Mutating a nanobody against 2-hydroxymuconate tautomerase

The target is 2-hydroxymuconate tautomerase from Pseudomonas: MRSVRSLREMPYIEVYDFAANVEQRRAATQEITDSLCAAYGISKDIVTLFFQRVEPDGYGHGGRFGAAAEAQRIFIKIHAYPRFDQMRRLAADAVTQAVVRAYGVPAEAIALYFIERPPSQVAHAGVLAGD

The starting nanobody, numbered sequentially along its chain, is: QVQLQESGGGLVQAGGSLRLSCAASGTIIRILANGWYRQAPGKEREFVAAILDGGGTAYADSVKGRFTISRDNAKNTVYLQMNSLKPEDTAVYYCAVNALGPGSDHVYDYWGQGTQVTVSS

Here is the predicted structure of the unmutated complex.
Amino acid sequence: MRSVRSLREMPYIEVYDFAANVEQRRAATQEITDSLCAAYGISKDIVTLFFQRVEPDGYGHGGRFGAAAEAQRIFIKIHAYPRFDQMRRLAADAVTQAVVRAYGVPAEAIALYFIERPPSQVAHAGVLAGD
Amino acid sequence: QVQLQESGGGLVQAGGSLRLSCAASGTIIRILANGWYRQAPGKEREFVAAILDGGGTAYADSVKGRFTISRDNAKNTVYLQMNSLKPEDTAVYYCAVNALGPGSDHVYDYWGQGTQVTVSS
Repeated sequence: MRSVRSLREMPYIEVYDFAANVEQRRAATQEITDSLCAAYGISKDIVTLFFQRVEPDGYGHGGRFGAAAEAQRIFIKIHAYPRFDQMRRLAADAVTQAVVRAYGVPAEAIALYFIERPPSQVAHAGVLAGD
Repeated sequence: QVQLQESGGGLVQAGGSLRLSCAASGTIIRILANGWYRQAPGKEREFVAAILDGGGTAYADSVKGRFTISRDNAKNTVYLQMNSLKPEDTAVYYCAVNALGPGSDHVYDYWGQGTQVTVSS
């Protein structure tokens, strides 16, 4: 039995940003994608980014709401298949620096969450990737 | 339940080459990635290279251009071709597999026993 079916990965990234302009998002798209691809050994052609603008009445931090939440944090979720720990460490550093460059914010304002799913929990065109 | 066996380590002069092999056996499971790590005396284990199920590769900066990971699916074997070796490459090299566990949705890291590579001046 042949067992060389590709596990067809389609990673995606959610970026929660604040009052970002088109140029910041254009730079973020290029730099985040390139950074993840280098760390994860993947082609940019399979990576998707979604940007979600956080309005003042949709944000809280430190128990403070809206404009009173002074330290705005850019949260990023990276959805991909599991990786070796060191690959995630490389991605964490590289993607954080990409966001620093694109948005002009300090690294301390950036949080990354890695949401790893095995192929058995991912479907493409109605078919589980682990099938 | 995957068993990993490294081979090909040894003593080599700086500038030389070695080819490490990692043969996988045991329960056949769904492999997401094969990889190589290394650990020098007094240092933490560090990432060297990985090859994904789809064939894409990733390398640590310190080995890019000198090391090549490859996989022979017919032999269930992963290779690390190491060229232009430096004394800094001296370490125990471990092969690793990132794969689904038997009968499980969980992904685990499986490790070999390690093979010594020593690069002399």

All structures and outcomes here are computed predictions, judged at the binding interface, and none is measured.

1. Leu52 in the binder's CDR2 rests against the target's Arg83. Weaker or stronger: the binder with L52N? Weaker, by prediction, so the starting design remains the incumbent. The variant has no reliable pose from which to read contacts, but a polar amide may be a poor substitute for leucine against arginine's hydrocarbon stem.

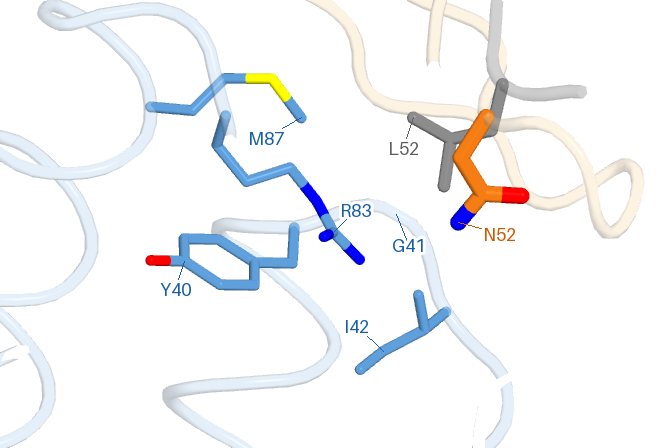
L52N near target Gly41, Arg83 and Met87, with the old side chain gray, the new one orange and target residues blue. The close-ups each come from a single predicted structure, whose polar contacts are dashed; the text goes by what most predictions agree on, which may be fewer bonds.

2. Val107 in CDR3 packs against the target's Pro82. Does the V107I variant retain, exceed or fall short of the incumbent's binding? It is predicted to fall short. Its placement is uncertain, though the loss suggests little room for even one more carbon.

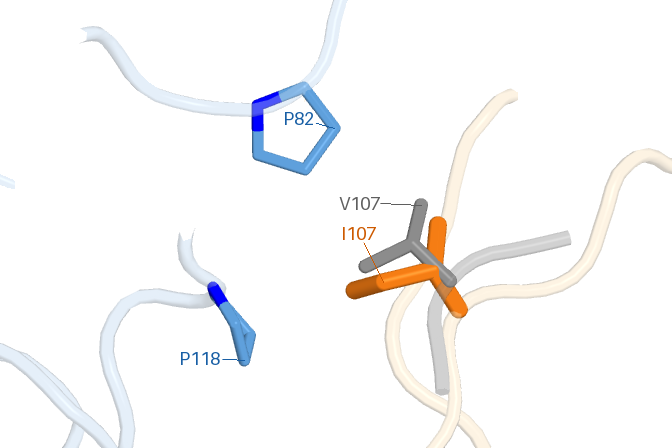
V107I with target Pro82 and Pro118.

3. Asp53 in CDR2 touches the target's Leu7 and hydrogen-bonds to its backbone, while Ala96 in CDR3 meets the target's Phe84. True or false: D53Y/A96P would outperform the incumbent. False, it is expected to underperform. No dependable pose emerges. Tyrosine might forfeit the hydrogen bond, or proline distort the base of CDR3; this trial cannot separate them.

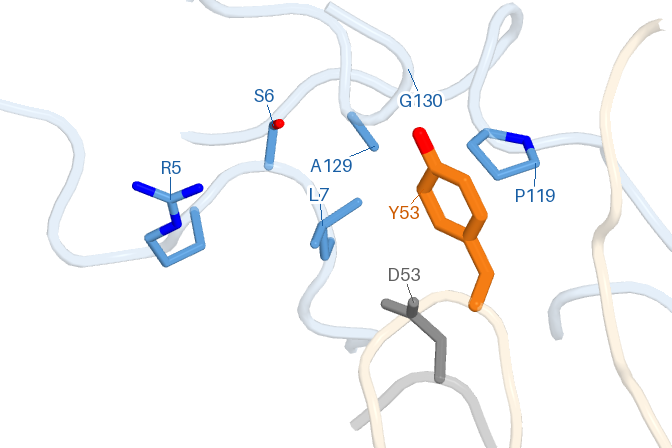
D53Y near target Arg5, Ser6 and Leu7.

4. Gly35 in CDR1 grazes the target's Phe84. Would G35N outcompete the incumbent for the target? No, the prediction is that it would lose. The binding mode becomes unclear, perhaps because a side chain here crowds the space that the aromatic ring occupies.

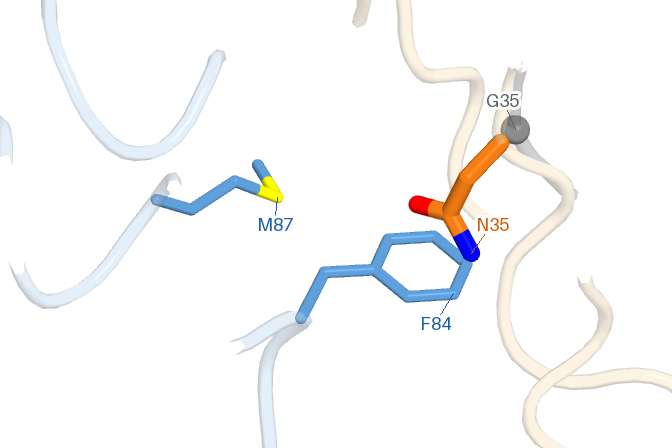
G35N, overlaid on the incumbent's pose, with target Phe84 and Met87.

5. Leu100 in CDR3 only brushes the target's Pro118. Would L100P bind less well than the incumbent? Yes, less well, as modelled. The variant cannot be placed with confidence. So faint a contact hardly explains the loss, but proline restricts the backbone and could reshape the loop.

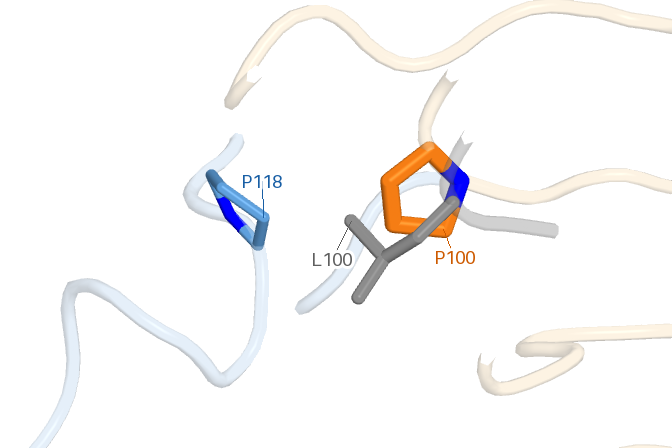
L100P with target Pro118.

6. Leu32 in CDR1 nestles among the target's Leu7, Pro82 and Pro119. Is L32F a better binder, a worse one or equivalent? A worse one, by prediction. With no trustworthy pose, one can only infer that this nonpolar patch fits a branched chain better than a larger, rigid ring.

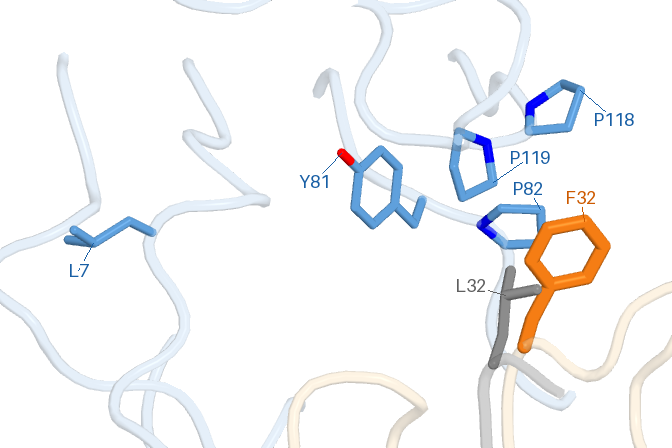
L32F among target Leu7, Pro82 and Pro119.

7. Asp109 in CDR3 lies against the target's Phe84. Weaker or stronger: the binder with D109L? Weaker, the modelling says. The pose is unresolved, and the old contact offers no explanation, since leucine ordinarily suits an aromatic neighbor.

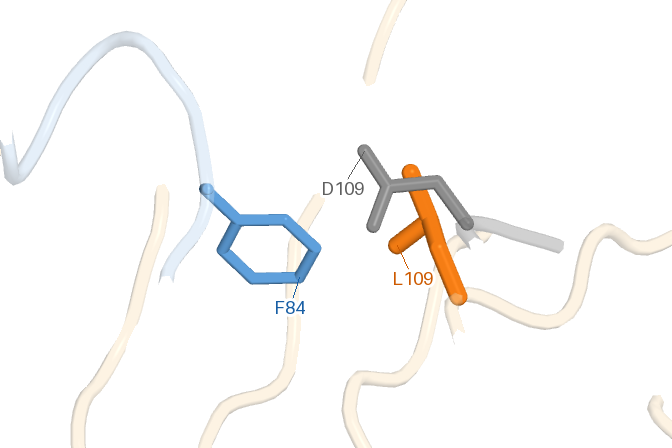
D109L with target Phe84.

8. Ala50 in CDR2 touches the target's Phe84 and Met87, and the binder's Val107 sits on target Pro82. Does A50L/V107W retain, exceed or fall short of the incumbent's binding? It falls short in the prediction. No clear pose results. Both mutations add bulk, so crowding is plausible and would agree with V107I, but neither can be singled out.

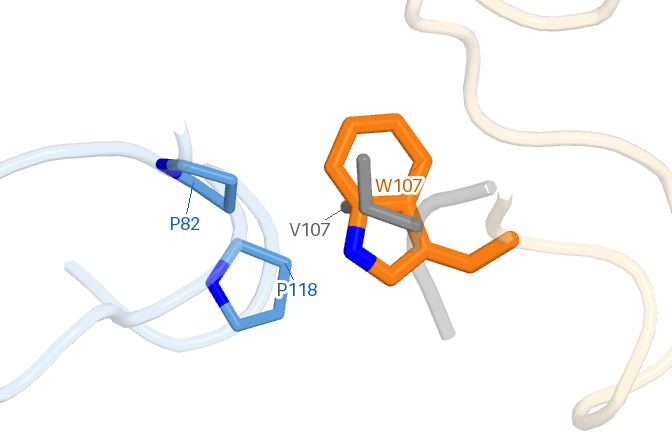
V107W, overlaid on the incumbent's pose, with target Pro82 and Pro118.

9. Thr57 in CDR2 makes glancing contact with the target's Gly41. True or false: T57G would outperform the incumbent. False, it is predicted to underperform. Its position on the target is doubtful. Glycine may loosen CDR2, though the contacts do not establish a cause.

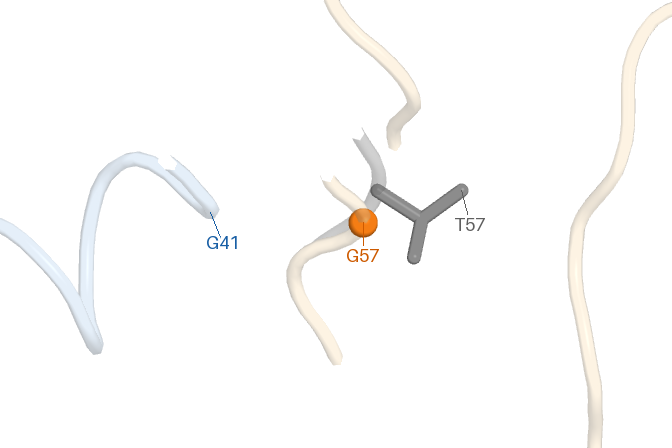
T57G with target Gly41.

10. The binder's Asp53 holds the target's Leu7 through packing and a backbone hydrogen bond. Would D53E outcompete the incumbent? No, it would be expected to lose. The model settles on no firm pose. Since the charge is unchanged, aspartate's short reach may be what matters, which also fits the loss with D53Y/A96P.

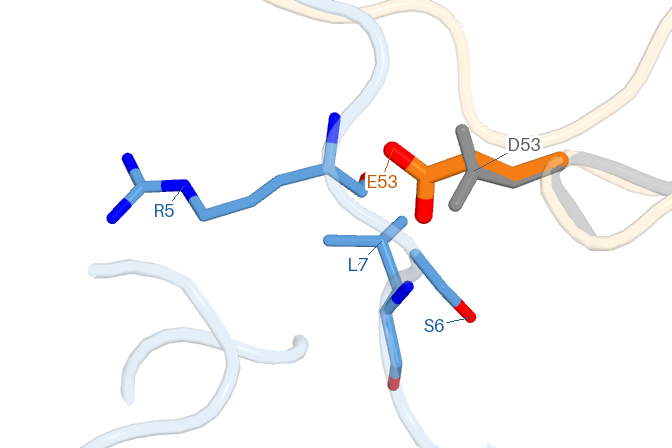
D53E, overlaid on the incumbent's pose, with target Arg5, Ser6 and Leu7.

11. Ala58 in CDR2 lightly touches the target's Ala38, Ala39, Gly41 and Met87. Would A58V bind less well than the incumbent? No, it is predicted to bind far better, and it becomes the incumbent. Val58 keeps those light contacts and extends them to the target's Tyr40 and Leu90, while the binder's Leu52 now packs on Met87. Binder Arg30 loses a hydrogen bond to the backbone of target Arg5, and binder Asp53 stops packing on Leu7. Valine probably fills a nonpolar gap, though these modest contacts only partly explain so large a gain.

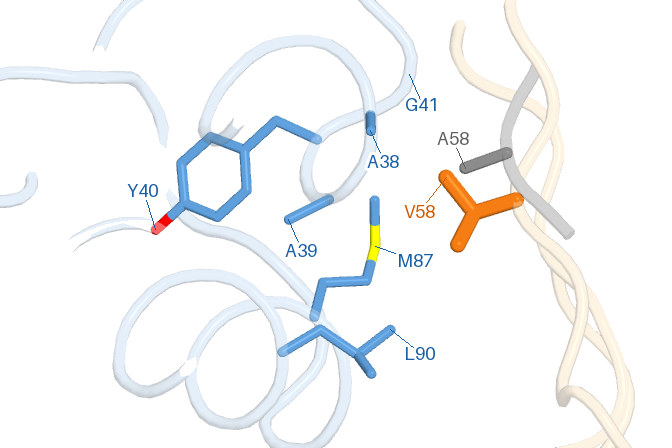
A58V among target Ala38, Ala39, Tyr40, Gly41, Met87 and Leu90.

12. Gly54 in CDR2 has no consistent contact with the target. Is G54D a better binder, a worse one or equivalent? Worse, as computed, so it is dropped. Asp54 skims the target's Gly41, and the binder's Leu52 trades its contact with target Met87 for one with Gly41. Replacing a flexible glycine may shift the loop away from useful hydrophobic packing.

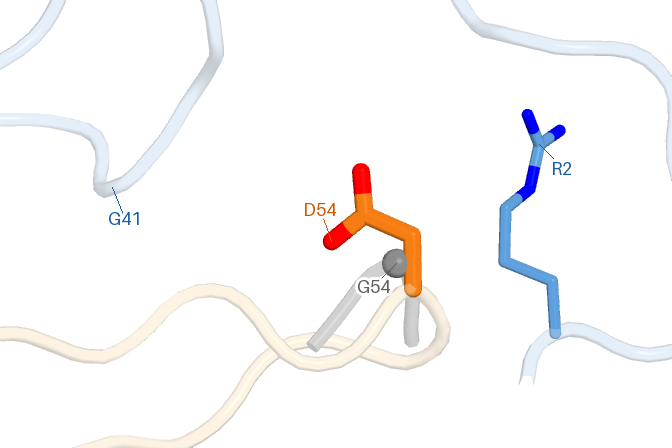
G54D with target Arg2 and Gly41.

13. In the incumbent's CDR1, Arg30 packs against the target's Pro119 and hydrogen-bonds to the backbone of its Ala129, while Asn34 grazes target Phe84. Weaker or stronger: the binder with R30L/N34Y? Stronger, by prediction, and both mutations join A58V in the new incumbent. Leu30 gives up the hydrogen bond but packs on both Leu7 and Pro119; Tyr34 still only grazes Phe84. The binder's Leu32 and Asp53 regain packing on Leu7, and Asp53 its backbone hydrogen bond. A tighter cluster around Leu7 is a likely reason, but neither mutation is tested alone.

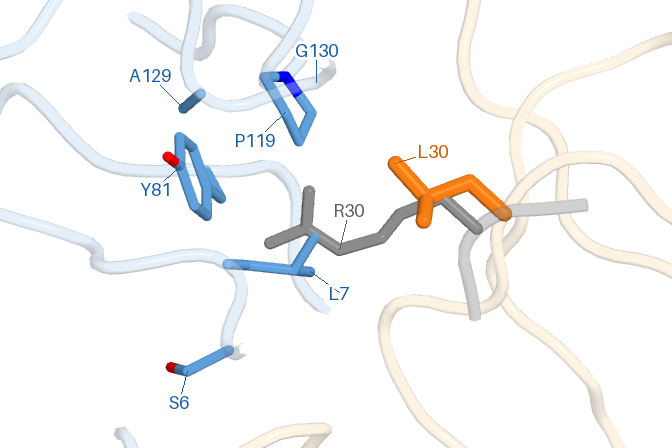
R30L near target Leu7, Pro119 and Ala129.

14. Ala33 in CDR1 sits against the target's Phe84. Does A33T retain, exceed or fall short of the incumbent's binding? It is predicted to retain it, and the incumbent stays. Thr33 keeps the Phe84 contact, while the binder's Tyr37 loses a hydrogen bond to target Asp85 and its Leu52 leaves target Met87. The slightly larger side chain seems tolerated without adding anything.

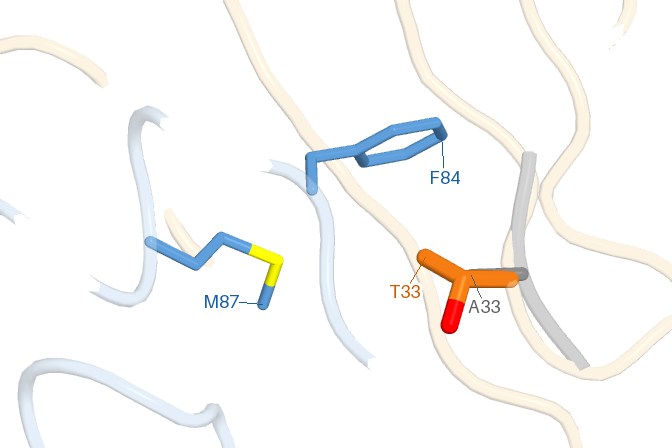
A33T with target Phe84 and Met87.

15. Asn98 in CDR3 lies on the target's Phe84. True or false: N98L would outperform the incumbent. True, according to the prediction, and it is carried forward. Leu98 packs on the target's Arg83 as well as Phe84, although the binder's Asp109 loses touch with that ring. A nonpolar side chain of similar size probably suits the ring and arginine's stem better than an amide does.

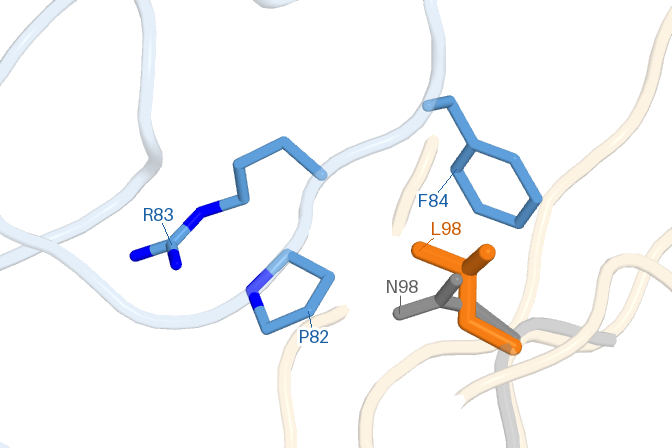
N98L with target Pro82, Arg83 and Phe84.

The best design overall carries R30L/N34Y/A58V/N98L, has a confidently modelled interface and is predicted to bind far better than the start: QVQLQESGGGLVQAGGSLRLSCAASGTIILILAYGWYRQAPGKEREFVAAILDGGGTVYADSVKGRFTISRDNAKNTVYLQMNSLKPEDTAVYYCAVLALGPGSDHVYDYWGQGTQVTVSS

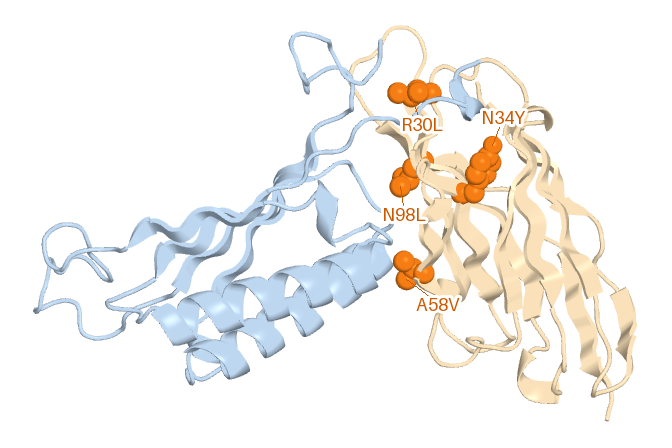
The final complex, with the target pale blue, the binder pale orange and the side chains that differ from the start as orange spheres.

The predictions favor a close, largely nonpolar fit around the target's Phe84 and Met87. The binder's Ala33, Tyr37, Ala50, Ala96 and Leu98 surround Phe84, while Phe47, Ala50, Leu52 and Val58 meet Met87. Valine at 58 brings the largest predicted gain, and leucine is preferred to asparagine at both 52 and 98, next to target Arg83.

A second patch, the target's Leu7, Pro82, Pro118 and Pro119, suits medium aliphatic side chains: the binder's Leu32, Val107 and Leu30, the last assessed only together with Tyr34. Hydrogen bonds complete the modelled interface, from binder Asp53 to the Leu7 backbone, Tyr37 to target Asp85, and Asp105 to target Ser120.

The predictions argue against extra bulk at binder positions 32, 53 and 107, and against G35N, G54D, T57G and L100P, which may crowd the site or alter its loops. Nor does leucine help everywhere, as D109L suggests. Apart from G54D, these warnings come from variants of the starting design that lack a reliable pose, so their structural causes remain uncertain.